# Shaping a nanobody against a Pasteurellaceae PRD domain

This site on a PRD domain-containing protein from Pasteurellaceae mixes greasy helical surfaces with charged side chains and exposed loops. A nanobody had to cover the nonpolar parts without leaving polar groups buried and unpartnered. Every structure here, and every verdict on whether binding rose, fell or held, was computed rather than measured.

Target sequence: MQRFEILYQAKMIDKPVLHLISQLRQQLLQSGIDCKMSQVEMLLTHLAMALMRIRQNNIETVGLDAQSMQEIQSSEVYPQLLAYHHNMLALIQAEFPDLVIPESENSYLIANWYSLSLIRADCFKPIVLS

Starting nanobody: QVQLVESGGGLVQAGGSLRLSCAASGNIFDFNDMGWYRQTPGSQRELVATIGLFDPLKAGNTNYVDSVKGRFTISGDNAKNTVYLQMSSLKPEDTAVYYCNLVLHRAFGLFPREYWGQGTQVTVSS

Predicted structure:
């Protein structure tokens, strides 16, 4: 959280975004994802900056290309990836009820979950008990 | 879309200094590498320097082509979406069009997209 307090003090993010990041970070810790990992910090940093851009109407209008999206969607981690993504969207909707996430930005948010899954696939696959 | 605008080129005497700037417009803070390339007529573009801008709070690693090591310094200002090339001890051989380059990773380490500036002329007289 110290990193995001610094971003807040630098006025790069605001308090609602800082609160949302804190909540998502807590959910990731409860899911067994170590938030000290650089990939997790970058995912949370991307989300924070994307929310600021979207709320300022300064969005990326071209989303991830179809070939890259198919790579993600055909991955064995995709069902659990979507579960993390949908939980994140629920936090966003709770904090910003009227905010619409453009599909272009949504594709990049999904892509960052996929990037994390390549390092922590164990957190994106069902646990097999024997 | 991202647009890159170079500035700071011009005519300078051998041994002199110039500072090039490349300002990026649009959405670049997600995960990017920026760099400078140069090109003389009849040659391919040559890498000059790169800098990783993975983190809005700090600049990443720098790399240089051997011919400019010790003379050129690349730096970034994430707050201004700008990268700089400080050129010193300039030689006539440094005469070229200098191009800014951005590789934007649309996720951490994945799905790169490349952007180029229009170039700025640097002329070093003997």
């Amino acid at each position: 959280m110290q990193r995001f307090e610094i971003l807040y003090q630098a006025k790069m993010i605001d308090k609602p975004v800082l609160h949302l990041i804190s909540q998502l970070r807590q959910q990731l810790l409860q899911s067994g994802i170590d938030c000290k990992m650089s990939q997790v910090e970058m995912l949370l940093t991307h989300l924070a900056m994307a929310l600021m851009r979207i709320r300022q109407n300064n969005i990326e209008t071209v989303g991830l290309d179809a070939q890259s999206m198919q790579e993600i969607q055909s991955s064995e981690v995709y069902p659990q990836l979507l579960a993390y993504h949908h939980n994140m969207l629920a936090l966003i909707q709770a904090e910003f009820p009227d905010l619409v996430i453009p599909e272009s930005e949504n594709s990049y948010l999904i892509a960052n979950w996929y990037s994390l899954s390549l390092i922590r696939a164990d957190c994106f696959k069902p646990i097999v008990l024997s | 879309q991202v647009q890159l605008v170079e500035s700071g080129g011009g005519l300078v005497q051998a041994g002199g200094s110039l500072r090039l700037s490349c300002a990026a417009s649009g959405n670049i803070f997600d995960f990017n590498d920026m760099g400078w390339y140069r090109q003389t007529p009849g040659s391919q573009r040559e890498l000059v320097a790169t800098i990783g801008l993975f983190d809005p709070l700090k600049a990443g690693n720098t790399n240089y082509v051997d011919s400019v090591k010790g003379r050129f310094t690349i730096s970034g200002d994430n707050a201004k979406n700008t990268v700089y090339l400080q050129m010193s001890s300039l030689k006539p051989e440094d005469t070229a069009v200098y191009y800014c380059n951005l590789v934007l990773h649309r996720a951490f380490g994945l799905f790169p997209r490349e952007y180029w500036g229009q170039g700025t002329q640097v002329t070093v007289s003997s």

Numbering runs sequentially along each chain, not by an antibody scheme. At the start, the binder's CDR1 met target M42, H46 and R53, its CDR2 met target R3, I6, L7 and T45, and its CDR3 stretched from target Q39 to I72 and L118. Each trial altered the binder and was compared with the template, the best design up to that point.

## 1. L57I/F108Y

The L57I/F108Y change seemed to help predicted binding, and it became the template. In CDR2, isoleucine kept leucine's contacts with target R3, I6 and L7. In CDR3, tyrosine still lay against target Q39 and M42, kept the backbone hydrogen bonds to N112 and S115, and also reached S38. A hydroxyl may suit that polar edge, but neither replacement was tested alone.

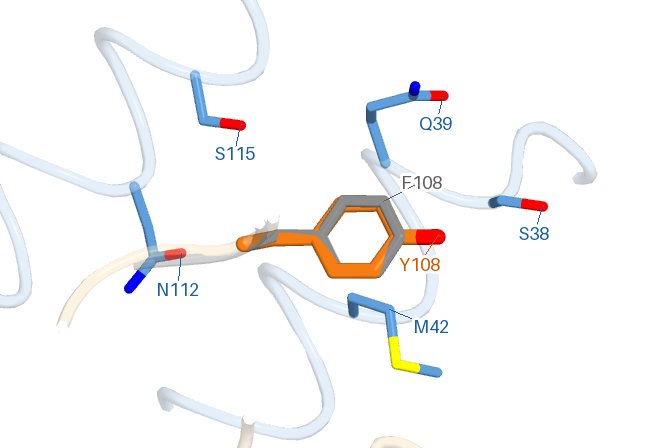
F108Y beside target S38, Q39, M42, N112 and S115, with the old side chain gray, the new one orange and target residues blue. Only one of the repeated predictions is pictured each time, with dashes for its possible hydrogen bonds; the text follows the consensus of the predictions, so the two can differ.

## 2. I57L/L110Y

Predicted binding after I57L/L110Y was reduced, and the template stayed. The restored leucine at 57 touched the same target residues, though neighboring binder P56 lost target L7. In CDR3, L110 had rested on target Y114, S115 and L118, and tyrosine gave up Y114. The ring may have fitted that helical surface less well, although the reversal at 57 could also have contributed.

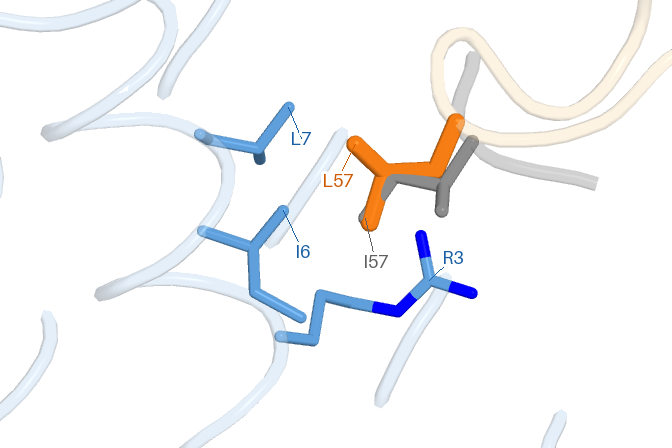
I57L beside target R3, I6 and L7.

## 3. L110P/F111L

The model suggested that L110P/F111L left affinity far lower, with no reliable placement of the binder. Binder F111 had occupied a largely nonpolar patch formed by target L64, S68, I72, A111 and Y114. Leucine offered less surface there, while proline at 110 would restrict the loop and remove a backbone NH. Either could explain the loss.

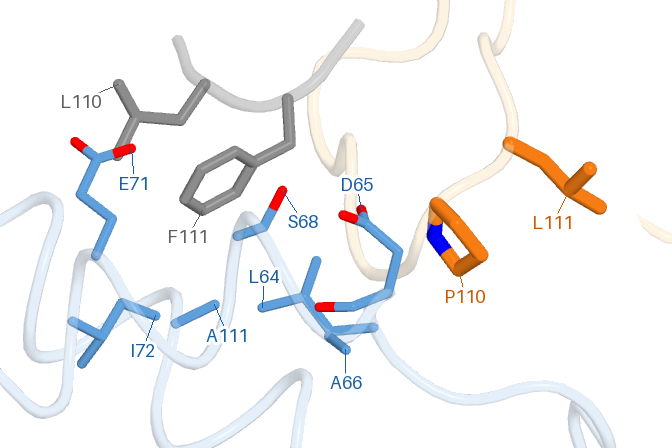
L110P/F111L laid onto the template's pose, near target L64, S68, E71, I72 and A111.

## 4. Y108E/F111L

The Y108E/F111L change appeared to hurt predicted binding badly, and the complex could not be modelled with confidence. Glutamate put a charge where the binder's ring had covered target Q39 and M42, probably a costly place to shed water. F111L had now featured in both collapses, but each time with a potentially disruptive partner.

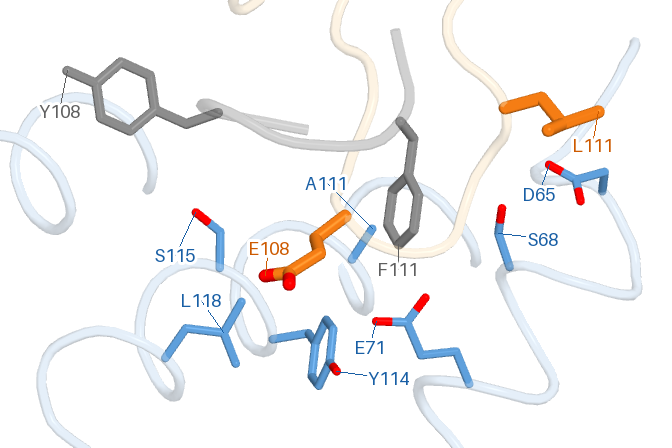
Y108E/F111L laid onto the template's pose, near target S68, E71, A111, Y114, S115 and L118.

## 5. F29L/Y108I

With F29L/Y108I, computed binding fell, and the pair was dropped. In CDR1, leucine kept phenylalanine's contact with target E60 and added target Y108. Isoleucine at binder 108 retained the backbone hydrogen bonds and the contacts with target Q39 and M42, trading S38 for L43 and N112. Binder A107 no longer touched target N112. These contacts did not clearly explain the decline, though flat rings may have fitted better than branched chains.

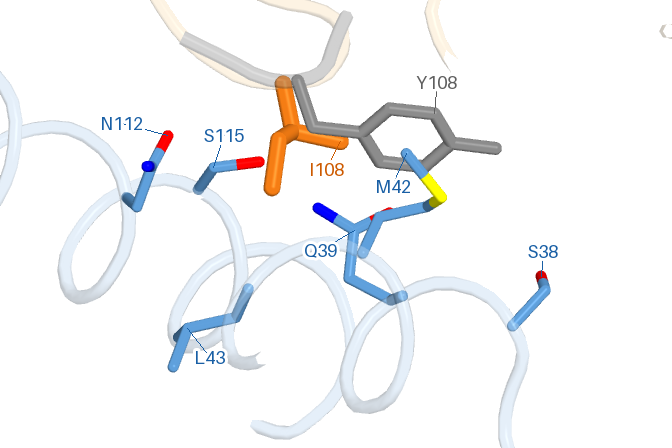
Y108I among target S38, Q39, M42, L43, N112 and S115.

## 6. P56K

The model indicated that P56K alone left affinity far below the template's, and it found no dependable binding position. This CDR2 proline had nestled against target L7, M12 and T45. Lysine brought a long, charged chain to a mostly nonpolar spot near target R3, and it also freed the backbone. Poor chemical fit and lost loop shape were both plausible causes.

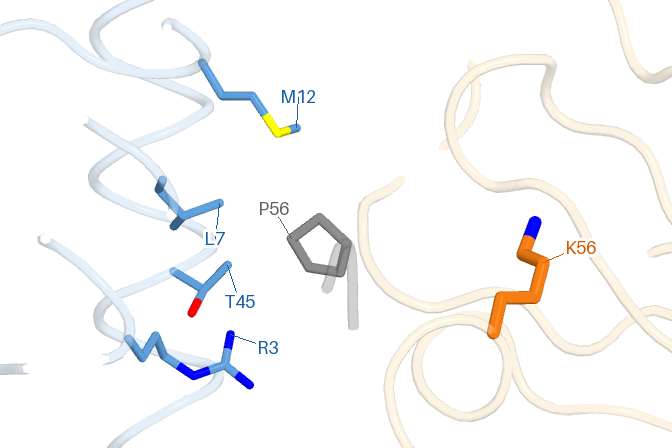
P56K laid onto the template's pose, near target R3, L7, M12 and T45.

## 7. P56A/F111D

The P56A/F111D change seemed very damaging to predicted binding, leaving the binder's position uncertain. Alanine lacked the proline ring that had met target L7, M12 and T45. Aspartate at 111 would place a negative charge against target L64 and I72, close to acidic E71. With both changed together, the trial could not show whether alanine was tolerable at 56.

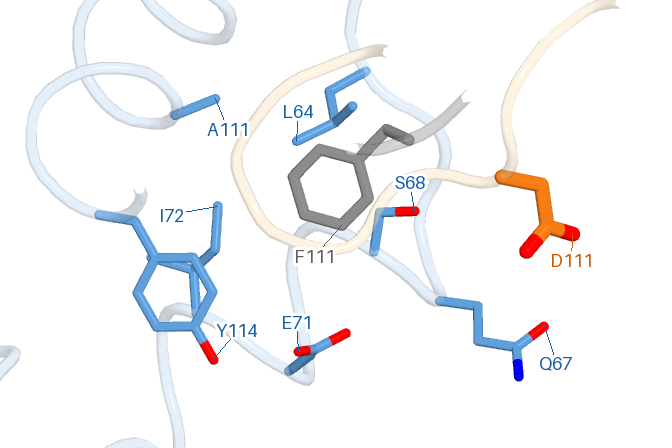
F111D laid onto the template's pose, near target L64, S68, E71, I72, A111 and Y114.

## 8. F31D/F111G

Expected binding after F31D/F111G dropped steeply, and no convincing complex emerged. In CDR1, F31 had leaned on target M42, H46 and N112, and aspartate swapped that broad nonpolar face for a small charged group. Glycine at 111 would leave the target's L64 and I72 patch uncovered. Losing both rings probably removed much of the buried surface.

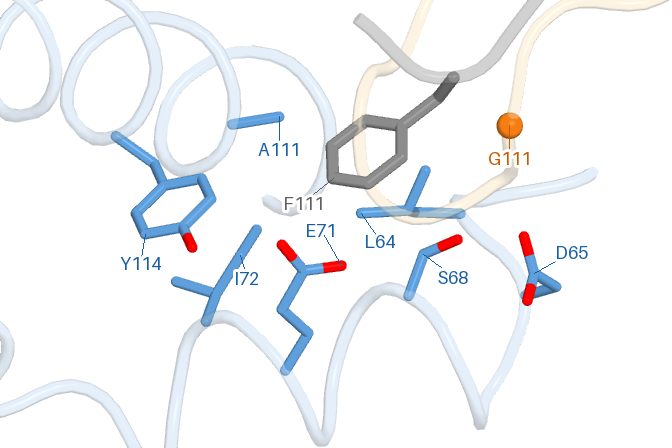
F111G laid onto the template's pose, near target L64, S68, I72, A111 and Y114.

## 9. L104K/R106L

The model suggested that L104K/R106L raised affinity, and both CDR3 replacements entered the template. L104 had made no consistent contact, whereas lysine formed a salt bridge with target E60. R106 had lain against target L64 and Y108; leucine touched target E60 and Y108 and made backbone hydrogen bonds to H46 and N112.

Elsewhere, binder F31 gained target T45 and M49, and binder R113 hydrogen-bonded to the backbone of target G63, while binder A107 lost target N112. Moving the positive charge to where it could pair with E60 may have settled the loop, but the credit belonged to the pair.

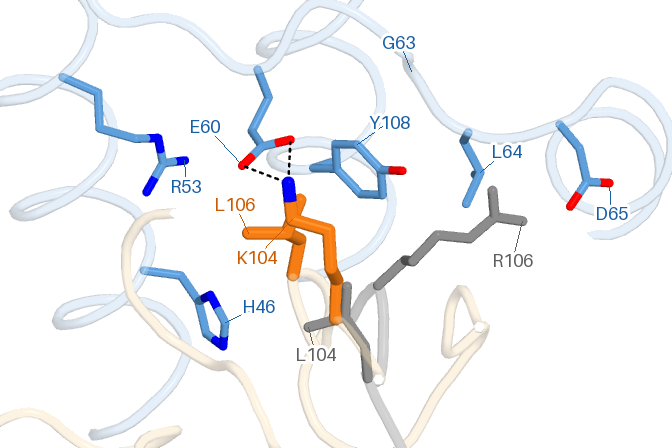
L104K/R106L near target H46, R53, E60, L64, D65 and Y108.

## 10. F31T/R113W

The F31T/R113W change appeared to weaken predicted binding severely, and the binder could not be placed reliably. Threonine was probably too small to cover target M42, T45, H46 and M49 as phenylalanine had. In CDR3, tryptophan replaced a flexible, charged arginine that had touched target V62 and bonded to the G63 backbone. Their separate costs remained unknown.

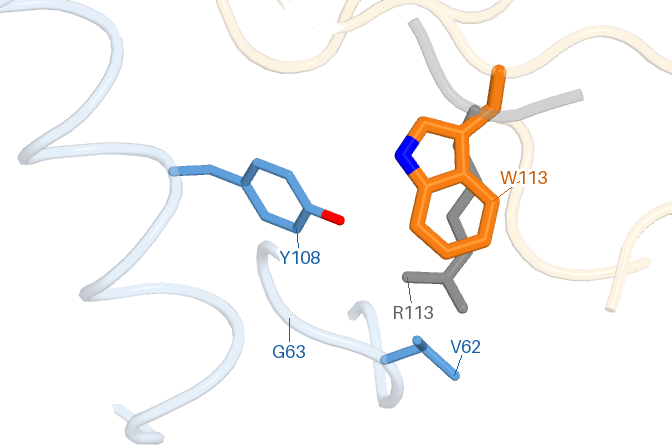
R113W beside target V62, G63 and Y108.

## 11. L53S/F54Y

Modelled binding after L53S/F54Y improved, and the template took both. Neither CDR2 residue had held a lasting contact with the target. Serine still made none, tyrosine only grazed target M42, and binder P56 lost target L7. The contacts did not account for the gain, though an effect on the loop's own shape was possible.

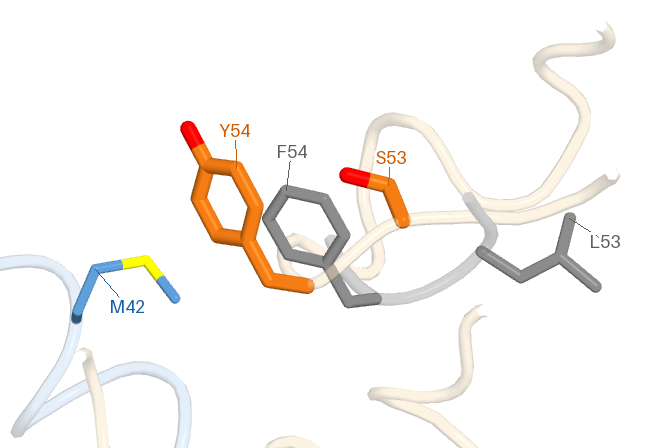
L53S/F54Y near target M42.

## 12. Y108H

The model put affinity with Y108H about where it had been, so tyrosine stayed. Histidine lost target Q39 but kept M42 and the backbone hydrogen bonds to N112 and S115. This suggested that a smaller ring could serve at binder 108, and that neither the tyrosine hydroxyl nor the Q39 contact was essential.

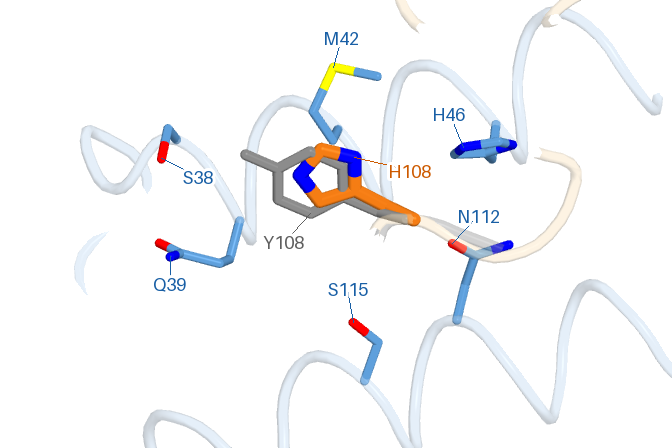
Y108H among target S38, Q39, M42, H46, N112 and S115.

## 13. Y54R/D55G

The Y54R/D55G change seemed to hurt predicted binding greatly. Glycine erased the salt bridge from binder D55 to target R3, and binder I57 also lost R3. Arginine at 54 brushed target R3 instead of M42, bringing like charges together. A new salt bridge from binder R113 to target E60 did not compensate. Turning this part of CDR2 from negative to positive was the likely problem.

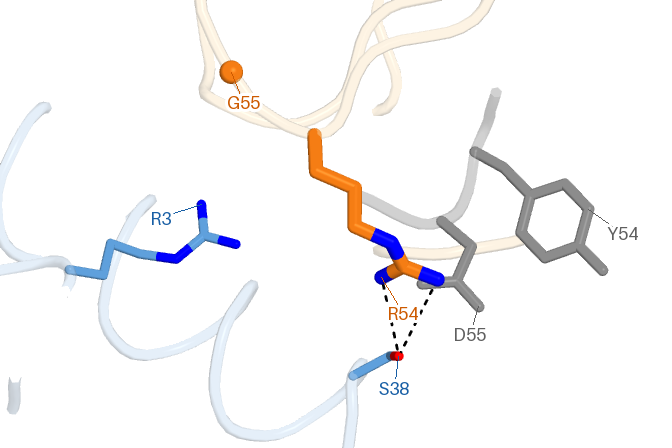
Y54R/D55G near target R3 and S38, with the old binder laid onto the new pose.

## 14. A107S

Predicted binding after A107S was essentially unchanged, and alanine was kept. Serine sat against target A111 as alanine had, while binder P56 lost a contact with target M49. The added hydroxyl found no hydrogen bond to the target, so either small residue appeared adequate at this CDR3 position.

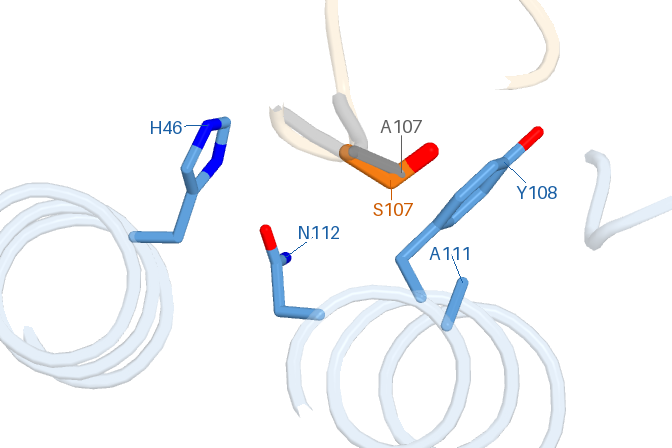
A107S among target H46, Y108, A111 and N112.

## 15. F31W/Y108H

The model suggested that F31W/Y108H left affinity much lower than before. Tryptophan retained target H46 but lost T45 and M49. Histidine touched target Q39 and M42, yet the backbone hydrogen bonds to N112 and S115 disappeared. Binder F29 gained target R53, to no avail. Because Y108H alone had been neutral on this template, tryptophan was the likely cause, perhaps because its bulk displaced the adjacent CDR3.

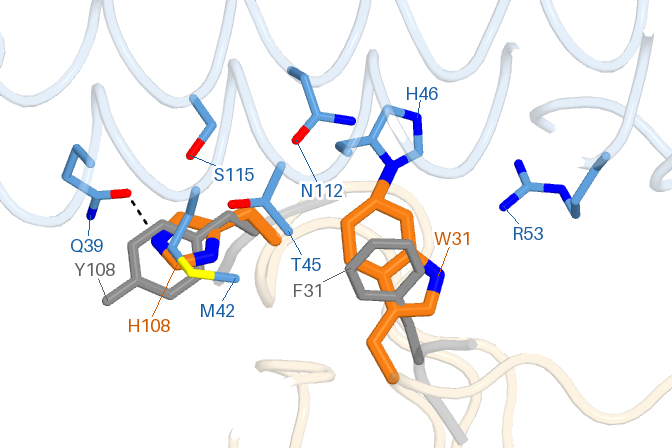
F31W/Y108H among target Q39, M42, T45, H46, R53, N112 and S115.

## 16. Y54H/F111Y

The Y54H/F111Y change seemed to do little to predicted binding, and it was not adopted. Histidine skimmed target M42 much as tyrosine had. Tyrosine at 111 kept target L64, S68, E71, I72 and A111 and hydrogen-bonded to E71, but lost Y114. Binder P56 also lost target M49. The new bond may merely have offset the lost packing.

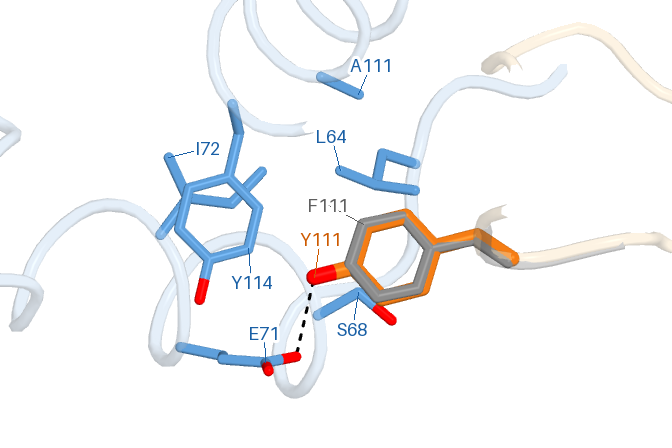
F111Y among target L64, S68, E71, I72, A111 and Y114.

## 17. N27Y

With N27Y, computed binding improved, and the replacement was kept. This CDR1 asparagine had touched only target N58. Tyrosine extended along the target loop over N58, I59 and E60 and hydrogen-bonded to the N58 backbone. Binder F29 gained target R53 and E60, and A107 regained N112, while binder L106 lost H46 and E60, and P56 lost M49. The larger ring probably helped by covering loop surface that asparagine could not reach.

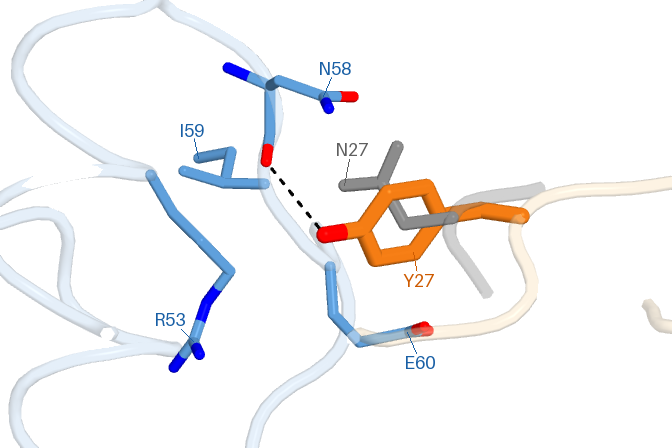
N27Y beside target R53, N58, I59 and E60.

## The resulting design

The best design carried N27Y/L53S/F54Y/L57I/L104K/R106L/F108Y. It was predicted to bind far better than the start, with a confidently modelled interface.

Final nanobody: QVQLVESGGGLVQAGGSLRLSCAASGYIFDFNDMGWYRQTPGSQRELVATIGSYDPIKAGNTNYVDSVKGRFTISGDNAKNTVYLQMSSLKPEDTAVYYCNLVKHLAYGLFPREYWGQGTQVTVSS

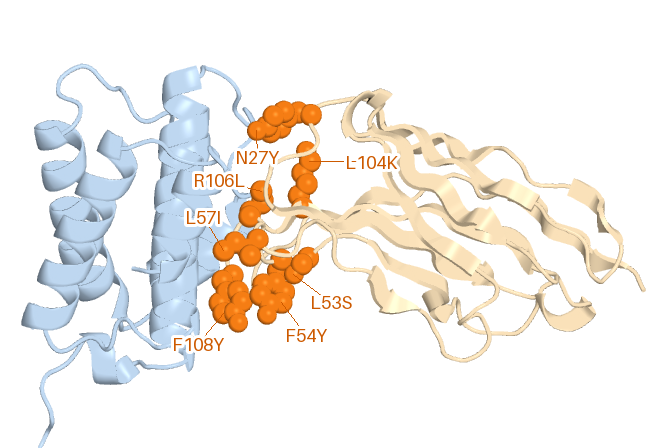
The final complex, with the target pale blue, the binder pale orange and side chains that differ from the start as orange spheres.

## What the target wants from a binder

The predictions favored aromatic rings on the target's helices: phenylalanine at binder 31 over target M42, T45, H46 and M49; tyrosine or histidine at binder 108 over target M42, with backbone bonds to N112 and S115; and phenylalanine or tyrosine at binder 111 over target L64 and I72. Around these, they favored proline at binder 56, isoleucine at 57, leucine at 106 and 110, and a small residue at 107.

At the edges, the preferred design matched charges, pairing binder D55 with target R3, binder D30 with target R53, and binder K104 and R113 with target E60. Tyrosine at binder 27 covered the target loop from N58 to E60.

The predictions argued against lysine at binder 56, tryptophan at 31, and a positive charge in place of the acid facing target R3. Variants with small, aliphatic or acidic residues in place of the rings at 31, 108 or 111 also fared poorly, though each carried another replacement that may have shared the blame.